The starting design is an antibody Fv directed at 30S ribosomal protein S30 from Portibacter, whose sequence here may be just one domain. The structures and binding effects that follow are all predictions, and none of these antibodies has been made or tested.

Target: MKIIIESPFTIDEASDQQIREKLHSLEEFKMNITQVFLYFKIDDGEANKVANCEIEIHLPGPVIFASDANKDFMKSFHSAFTKAKRQFLKRKEVLKSN

Starting design: VH: DVQLQESGPGLVKPSQSLSLTCSVTGYSLNDRGIWNWIRQFPGNKLEWMGYILRFGGTHYNPSLKNRVSITRDTSKNQFFLKLNSVTAEDTARYYCTRDRRAIDYWGQGTLVTVSA VL: DIVMTQSQKFMSTSVGDRVSITCKASQNINGAVAWYQQKPGQSPKLLIYSASSRQTGVPDRFTGSGSGTDFTLTINNMKSEDLADYFCQQYNGDYDTFGAGTKLELK

Modelled complex:
């Protein structure tokens, strides 16, 4: 599957590798993922900057979308990924029971 | 409604640069999407040239890597193609496109002829 | 590069027929296939994405199928407005590539 990462800040090599490994782990479920988009943006809150992470998973049927925010961009990714994976697995269960 | 319109010179001399503008209405370049340049040669063969993303990240066809650049002006909601050192083999109809799941919007295309 | 092969350059057909256009990828592309219709003097139009998902506004007589390396666009109950060039495209690799196209003509 093709992974596209877009970020307004530089992502270090180790973090990039962890992100890609985590996203590739979804391939084991054989859901025909065509593309995954990962978007980071910086939201300036009144108190602190946060990194928002948005994940789009493209596969047959509707796109799976999830997002979350944290001061730590890797924590925002892991949280968004957990939300996306939950939706992804729920769709797999619906297809299996049909 | 999303609309894409290509503009630029229709005739370019060999060894010069081809420069095109894509004007986008009905959708912001800052929203999700991939903004491509695609060309169609005489004989109808289609070639993907490259894209630019909403934060300015670019990716190019390796056959064109050293000759092609894609840039944007988000204040005008436009993105641009520059192709250097053109030859007659670069004569084609050039399209700008939006890609969300696949290429769902195409401009009308502009013919560029490379001739002495 | 992932090569997309449309072995049928031309196909003769009649109104009302069922037509199948094939596209073969040089490697597994995980269903990342789109099909485009191009009528003379017009820009390509998206018909099918993700191998089998129909784009909004595309008639249900157009269906996409296939997996792995072998993909098919089928037109059921062929109509005269369906006479066009048809292109497959893969978007699984680092660089998008298109098939050479298949032209539908009347018998």
């Amino acid at each position: 599957m093709k992974i596209i990462i877009e970020s307004p800040f530089t992502i270090d090599e180790a973090s990039d590798q962890q992100i890609r490994e985590k996203l590739h782990s979804l391939e084991e479920f054989k859901m025909n993922i065509t593309q995954v988009f990962l978007y980071f943006k910086i939201d300036d809150g009144e108190a602190n900057k946060v990194a928002n992470c948005e994940i789009e998973i493209h596969l047959p049927g509707p796109v799976i979308f999830a997002s979350d925010a944290n001061k730590d961009f890797m924590k925002s990714f892991h949280s968004a990924f957990t939300k996306a994976k939950r939706q992804f697995l729920k769709r797999k269960e619906v297809l299996k029971s049909n | 409604d999303v609309q894409l319109q290509e503009s630029g010179p229709g005739l370019v001399k060999p060894s010069q640069s081809l420069s095109l503008t894509c004007s986008v209405t009905g959708y912001s370049l800052n929203d999700r999407g991939i903004w491509n340049w695609i060309r169609q040669f005489p004989g109808n063969k289609l070639e993907w040239m490259g894209y630019i993303l909403r934060f300015g990240g670019t990716h190019y066809n390796p056959s064109l890597k050293n000759r092609v650049s894609i840039t944007r002006d988000t204040s005008k909601n436009q993105f641009f193609l520059k192709l250097n050192s053109v030859t007659a083999e670069d004569t084609a109809r050039y399209y700008c496109t939006r890609d969300r799941r696949a290429i769902d919007y195409w401009g009308q295309g502009t013919l560029v002829t490379v001739s002495a | 590069d992932i090569v997309m092969t449309q072995s049928q350059k031309f196909m003769s057909t009649s109104v009302g027929d069922r037509v199948s256009i094939t596209c073969k990828a040089s490697q597994n592309i995980n269903g990342a296939v789109a099909w485009y219709q191009q009528k003379p003097g017009q820009s390509p139009k998206l018909l099918i994405y993700s191998a089998s998902s129909r784009q909004t506004g595309v008639p249900d007589r157009f269906t996409g199928s296939g997996s792995g390396t072998d993909f098919t666009l089928t037109i059921n109950n062929m109509k005269s407005e369906d006479l066009a060039d048809y292109f497959c495209q893969q978007y699984n690799g680092d660089y998008d590539t298109f098939g050479a196209g298949t032209k539908l003509e009347l018998k």

Numbering runs sequentially along each chain rather than by an antibody scheme. Residues marked heavy-chain or light-chain are the antibody's, and all others are the target's.

The Fv sits mainly against the target's strands. Heavy-chain Arg32 forms salt bridges with Glu54 and Glu56, and heavy-chain Ile34 rests on Phe37. CDR-H2 covers Ile4 and the stretch from Glu6 to Pro8, while light-chain Tyr91 meets Gln35 and light-chain Asp96 pairs with Lys2. Each round edits the template, the best design so far, and is judged against it.

## Round 1

What follows from heavy-chain Leu53→Pro, Arg54→Tyr, Gly57→Asp and Arg101→Asp? The leucine touches Ile4 and Glu6, the first arginine pairs with Glu6 and Glu54, the glycine grazes Glu6, and the second arginine meets Val63.

Prediction: The calculation disfavors the set and finds no reliable placement. Trading positive charge for negative may suit this glutamate-rich surface poorly, but no edit can be singled out.

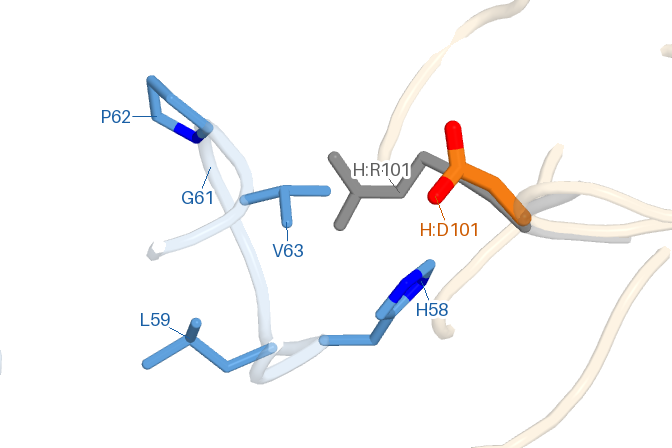
Heavy-chain Arg101→Asp, overlaid on the template's pose near His58 and Val63, with the old side chain gray, the new one orange and target residues blue. Throughout, dashed lines are the polar contacts of just the one model drawn; only those that persist from model to model count as bonds in the text.

## Round 2

In CDR-H2, heavy-chain Phe55 lies across Glu6, Ser7 and Pro8, and its backbone hydrogen-bonds to Glu6. How does Phe55→Ile fare?

Prediction: It is inferior by the score, and its position on the target is uncertain. A flat ring probably covers this proline-containing loop better than a branched chain.

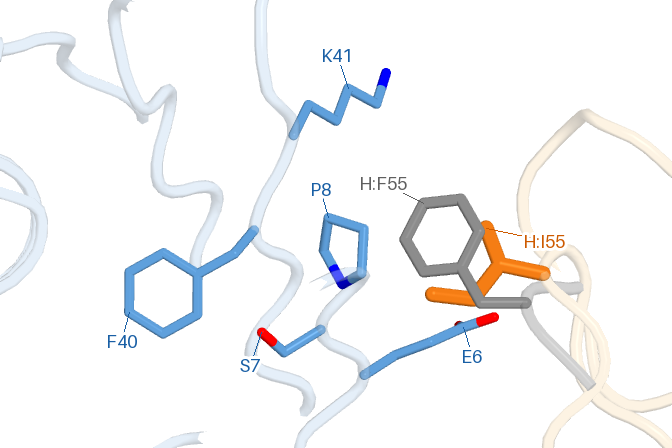
Heavy-chain Phe55→Ile beside Glu6, Ser7 and Pro8.

## Round 3

Heavy-chain Ile34, in CDR-H1, rests on Phe37. What does Ile34→Phe do?

Prediction: This edit is strongly disfavored, leaving no dependable model of the complex. The site may lack room for a rigid ring.

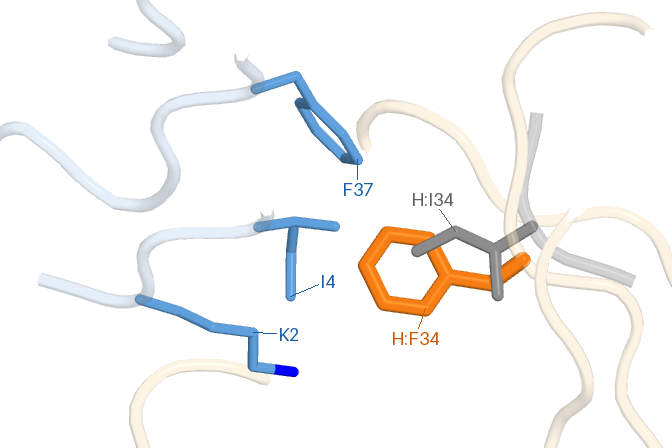
Heavy-chain Ile34→Phe near Ile4 and Phe37.

## Round 4

Light-chain Ser53 brushes Pro60 and Gly61, and light-chain Asn92 brushes Met1, Lys2 and Thr34. What if Ser53→Tyr joins Asn92→Glu?

Prediction: The pair is far inferior by the score and cannot be placed with confidence. Bulk against the Pro60 loop or the added charge could be responsible.

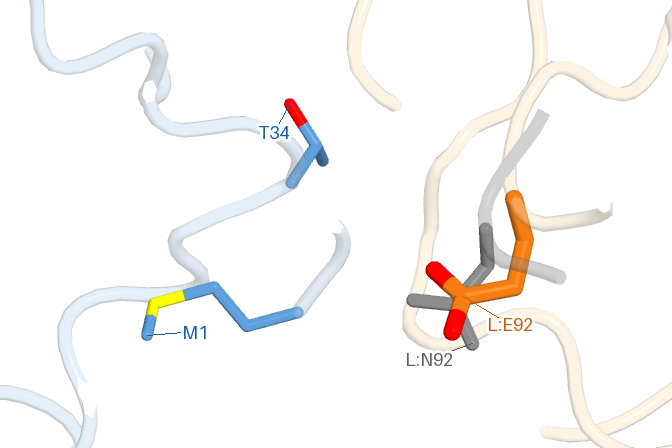
Light-chain Asn92→Glu near Met1 and Thr34.

## Round 5

Heavy-chain Arg32 and Arg54 both touch Tyr39 and between them pair with Glu6, Glu54 and Glu56. How do Arg32→Gly and Arg54→Tyr compare?

Prediction: The calculation heavily disfavors them, and no clear binding mode emerges. Removing both charges probably leaves the glutamates short of partners.

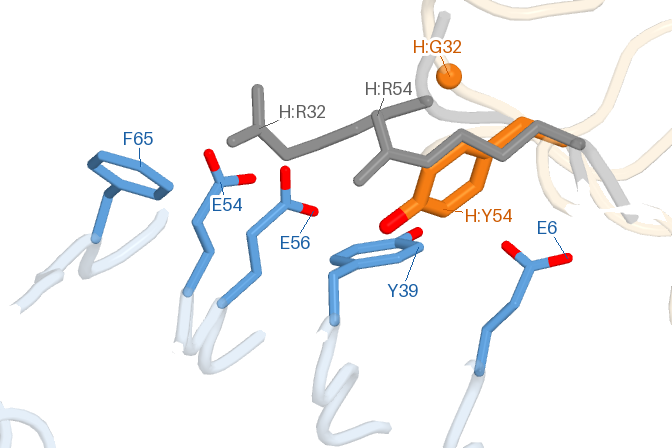
Heavy-chain Arg32→Gly and Arg54→Tyr, overlaid on the template's pose near Glu6, Tyr39, Glu54 and Glu56.

## Round 6

Light-chain Asn92, in CDR-L3, only skims Met1, Lys2 and Thr34. What comes of Asn92→Tyr?

Prediction: The edit is favored and enters the template. The tyrosine lies against Met1 and hydrogen-bonds to its backbone, to Glu27 and, backbone to backbone, to Lys2. A long ring with a polar tip seems suited to spanning the N-terminus and the helix. Elsewhere, light-chain Asn30 gains a bond to the Ile33 backbone, while heavy-chain Arg32 loses its Glu56 salt bridge.

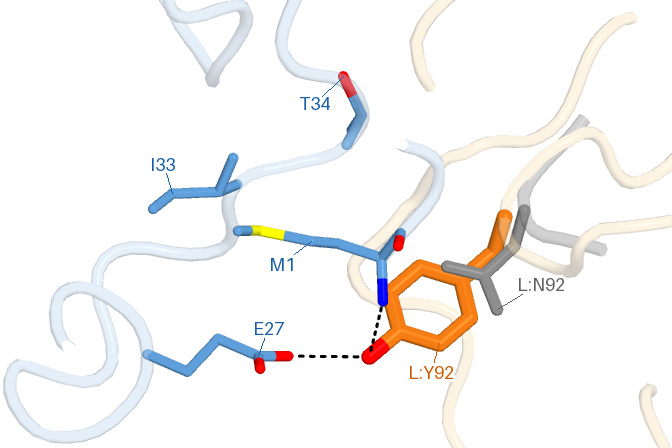
Light-chain Asn92→Tyr among Met1, Glu27 and Thr34.

## Round 7

What happens with heavy-chain Arg32→Leu plus light-chain Asn30→Gln, Tyr92→Ser and Asp94→Gly? The arginine pairs with Glu54, the asparagine bonds to the Ile33 backbone, the tyrosine holds Met1, Lys2 and Glu27, and the aspartate grazes Lys2.

Prediction: By the score this is much inferior, with no trustworthy pose. Losing the salt bridge and the ring together is a plausible cause.

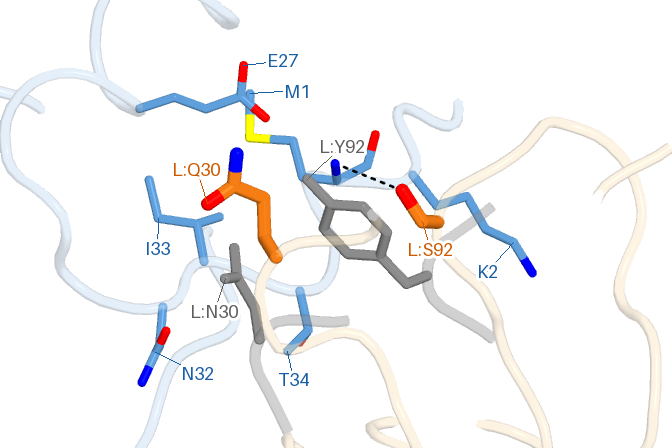
Light-chain Tyr92→Ser and Asn30→Gln near Met1, Glu27, Asn32 and Ile33.

## Round 8

Light-chain Ser52, in CDR-L2, has no lasting contact with the target. What is the effect of Ser52→Thr?

Prediction: The calculation is essentially indifferent, and the template stays. Threonine also makes no stable contact, which likely explains the tie.

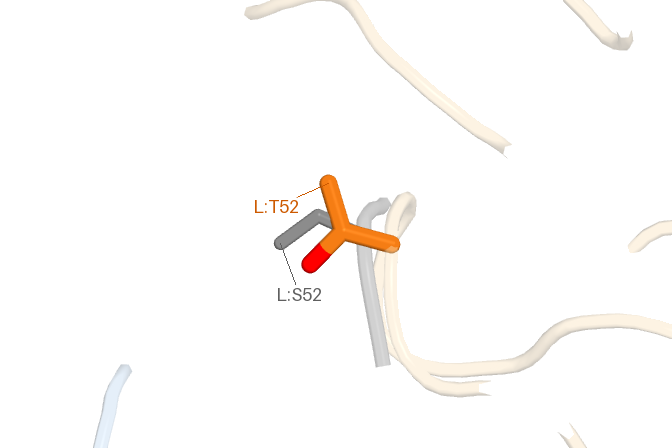
Light-chain Ser52→Thr, with no target residue close enough to draw.

## Round 9

Heavy-chain Arg100 grazes Gln35 and Phe37, while light-chain Ser53 now holds no regular contact. Where do Arg100→Tyr and Ser53→Asp lead?

Prediction: They are disfavored. The tyrosine meets His58 and the aspartate bonds to the Gly61 backbone, but heavy-chain Arg32 shifts from Tyr39 toward Glu56, and heavy-chain Ile34 leaves Ile4. These rearrangements may outweigh the gains.

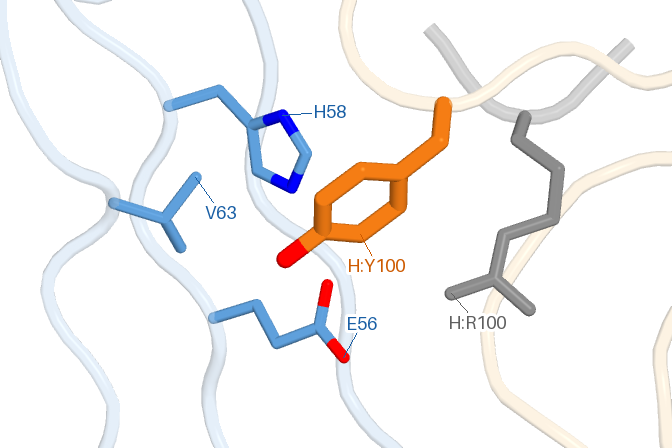
Heavy-chain Arg100→Tyr near Glu56, His58 and Val63.

## Round 10

Heavy-chain Arg54 forms a salt bridge with Glu6. How does Arg54→Ile fare alongside light-chain Ser53→Asp, at a serine still free of the target?

Prediction: The score puts it about level, so the template is unchanged. The isoleucine touches Glu6 and Tyr39 and bonds to Glu6 through its backbone, and the aspartate again reaches Gly61. The salt bridge appears replaceable, at least in this combination.

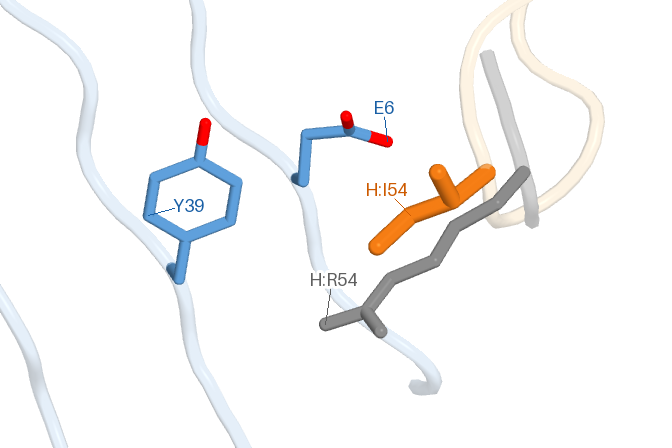
Heavy-chain Arg54→Ile beside Glu6 and Tyr39.

## Round 11

Heavy-chain Gly33 skims Glu6, and light-chain Ala32 sits against Thr34. What do Gly33→Thr and Ala32→Gly bring?

Prediction: The pair is superior by the score, and both edits carry forward. The new threonine has no lasting contact and the glycine only grazes Thr34, which light-chain Tyr92 now touches. Removing the methyl may let the loops settle differently, but the contacts explain little.

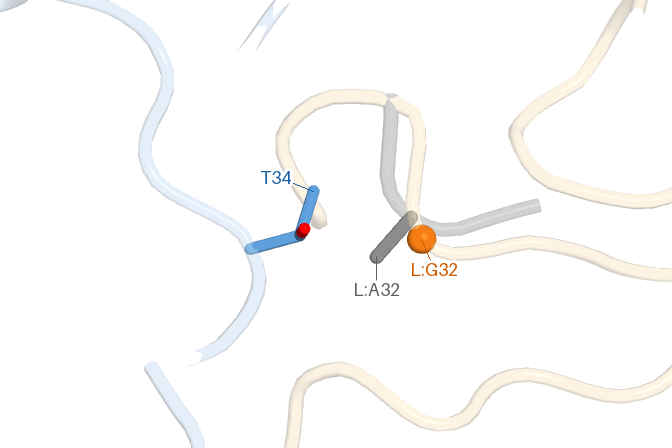
Light-chain Ala32→Gly beside Thr34.

## Round 12

Heavy-chain Phe55 covers Glu6 through Pro8, and light-chain Gly93 lightly touches Lys2. How are Phe55→Gln and Gly93→Glu judged?

Prediction: They are sharply disfavored, and the pose is uncertain. Loss of the ring would fit round 2, although the new glutamate could also be costly.

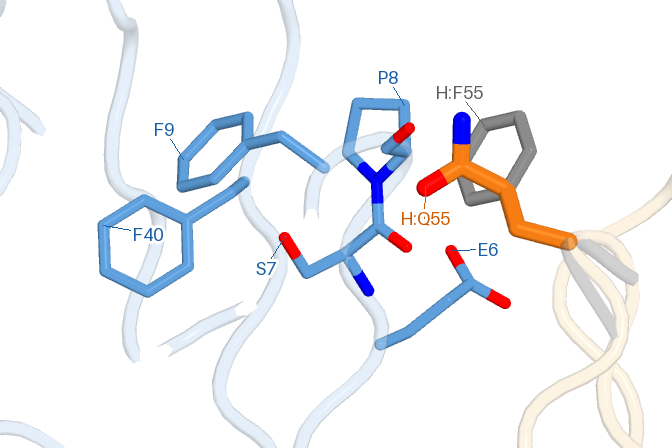
Heavy-chain Phe55→Gln, overlaid on the template's pose near Glu6, Ser7 and Pro8.

## Round 13

Heavy-chain Arg32, in CDR-H1, lies on Tyr39 and pairs with Glu54. What results from Arg32→Tyr?

Prediction: It is far inferior by the score. The tyrosine hydrogen-bonds to Tyr39, Lys41 and Glu54, yet the Glu54 salt bridge is gone, as is that between heavy-chain Arg54 and Glu6. Neutral hydrogen bonds apparently cannot replace a positive charge here.

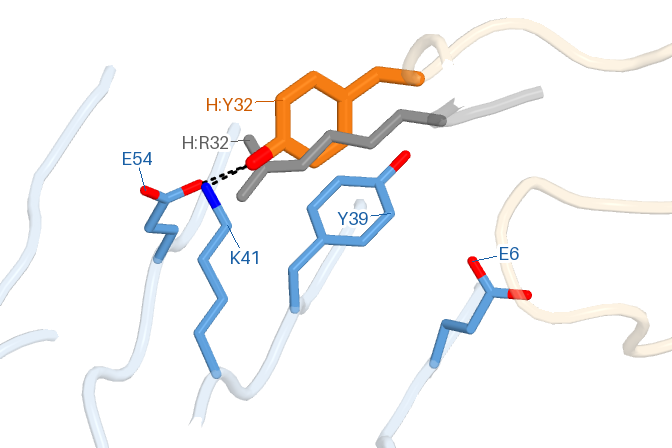
Heavy-chain Arg32→Tyr among Tyr39, Lys41 and Glu54.

## Round 14

Heavy-chain Arg101 brushes Gln35, His58 and Val63, and light-chain Tyr92 engages Met1, Lys2, Glu27 and Thr34. What about Arg101→Leu with Tyr92→Arg?

Prediction: The calculation disfavors this by a wide margin. The leucine touches His58 and bonds through its backbone to Gln35. The new arginine pairs with Glu27 but lacks the Thr34 contact and the bond to the Met1 backbone. The ring's fit may matter more than a salt bridge, though either edit could be the cause.

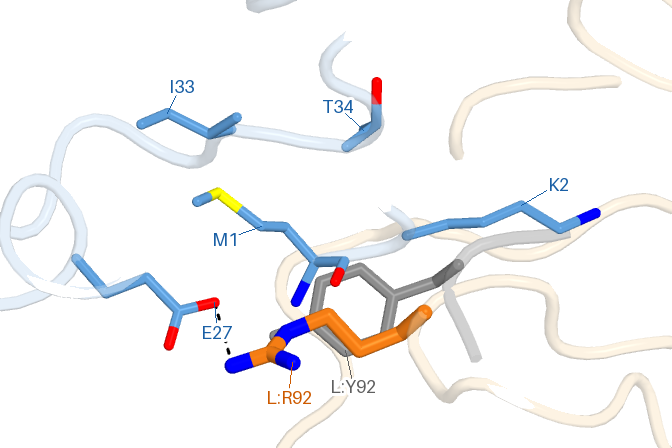
Light-chain Tyr92→Arg near Met1, Glu27 and Thr34.

## Round 15

What follows from heavy-chain Arg32→Lys and Arg54→Ile with light-chain Gly31→Ala and Ser53→Asp? The arginines pair with Glu54 and Glu6 respectively, the glycine grazes Thr34, and the serine has no firm contact.

Prediction: The calculation favors the set, which becomes the template. The lysine pairs with both Glu54 and Glu56, despite nearby Lys41, and the isoleucine holds Glu6 through packing and a backbone bond. The alanine touches Asn32 and Pro60, and the aspartate touches Pro60 and bonds to the Gly61 backbone. Heavy-chain Arg100 gains a Glu56 salt bridge, and heavy-chain Arg101 bonds to the Leu59 and Gly61 backbones. Better charge pairing and a closer grip on this loop may share the credit.

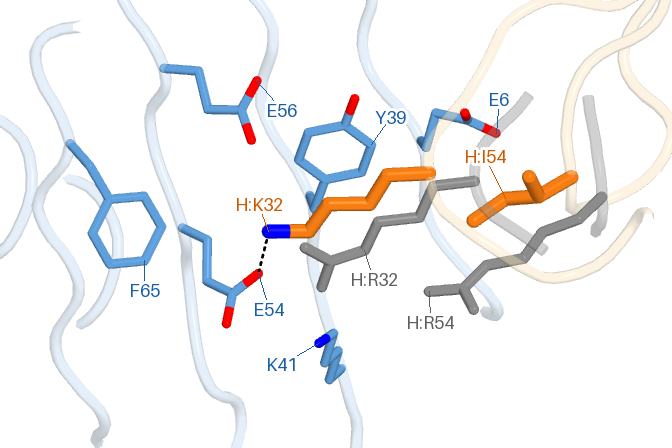
Heavy-chain Arg32→Lys and Arg54→Ile near Glu6, Tyr39, Glu54 and Glu56.

## Round 16

Heavy-chain Ile34 touches Ile4 and Phe37. How does Ile34→Met compare?

Prediction: The score shows little difference, so isoleucine stays. Methionine keeps both contacts, perhaps because its flexible chain adapts where phenylalanine's ring cannot.

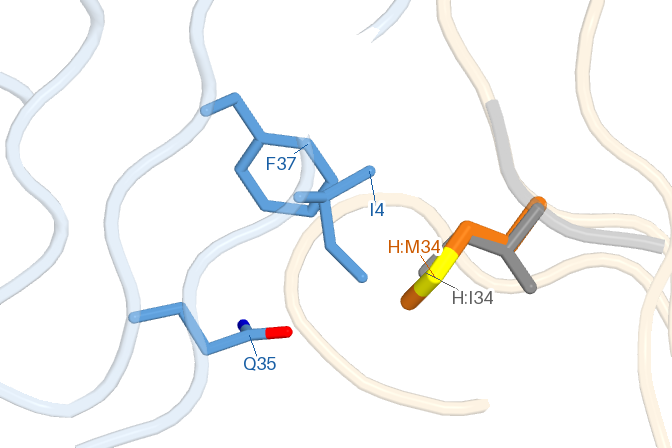
Heavy-chain Ile34→Met beside Ile4 and Phe37.

## Round 17

What comes of heavy-chain Leu53→Phe and Arg100→Tyr with light-chain Asn30→Met and Gly93→Ala? The leucine rests on Ile4 and Glu6, the arginine pairs with Glu56, the asparagine bonds to Glu27 and the Ile33 backbone, and the glycine skims Lys2.

Prediction: The set is strongly disfavored. Phenylalanine and alanine keep the old contacts, but the tyrosine exchanges the salt bridge for contact with His58, and the methionine retains only a contact with Asn32. The lost polar interactions are the likeliest cost.

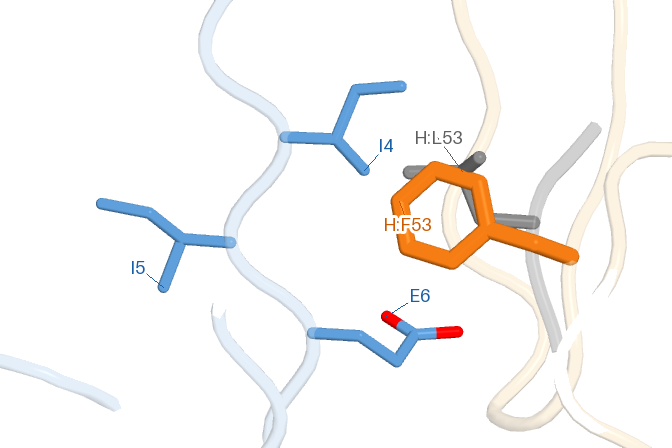
Heavy-chain Leu53→Phe near Ile4 and Glu6.

## What the target wants

The best design comes from round 15. It is far superior to the start by the score, and its interface is modelled with confidence. It carries heavy-chain Lys32, Thr33 and Ile54 and light-chain Ala31, Gly32, Asp53 and Tyr92.

Final design: VH: DVQLQESGPGLVKPSQSLSLTCSVTGYSLNDKTIWNWIRQFPGNKLEWMGYILIFGGTHYNPSLKNRVSITRDTSKNQFFLKLNSVTAEDTARYYCTRDRRAIDYWGQGTLVTVSA VL: DIVMTQSQKFMSTSVGDRVSITCKASQNINAGVAWYQQKPGQSPKLLIYSASDRQTGVPDRFTGSGSGTDFTLTINNMKSEDLADYFCQQYYGDYDTFGAGTKLELK

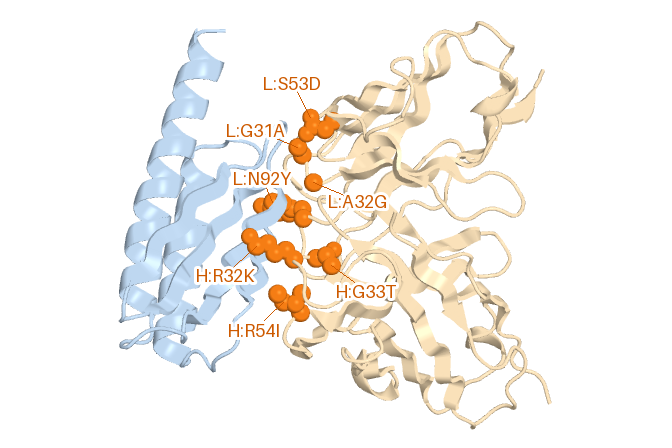
The final complex, with the target pale blue, the antibody pale orange and side chains that differ from the start as orange spheres.

On the heavy chain, the predictions favor a positive charge at position 32, facing Glu54 and Glu56, a non-aromatic hydrophobe at 34, against Ile4 and Phe37, and phenylalanine at 55, over Ser7 and Pro8. Heavy-chain Leu53 and Ile54 pack around Glu6. Heavy-chain Arg100 and Arg101 serve Glu56 and the stretch from His58 to Val63, though neither is edited alone.

On the light chain, they favor tyrosine at 92, spanning Met1 and Glu27. The best design also has light-chain Asn30 bonding to Glu27 and Ile33, small residues at 31 and 32, Asp53 at the Gly61 backbone and Asp96 paired with Lys2.

The predictions argue against neutralizing heavy-chain position 32, putting a ring at heavy-chain 34, or removing the ring at heavy-chain 55 or light-chain 92. New contacts alone do not ensure stronger predicted binding, especially when they displace charge pairs with Glu54 and Glu56.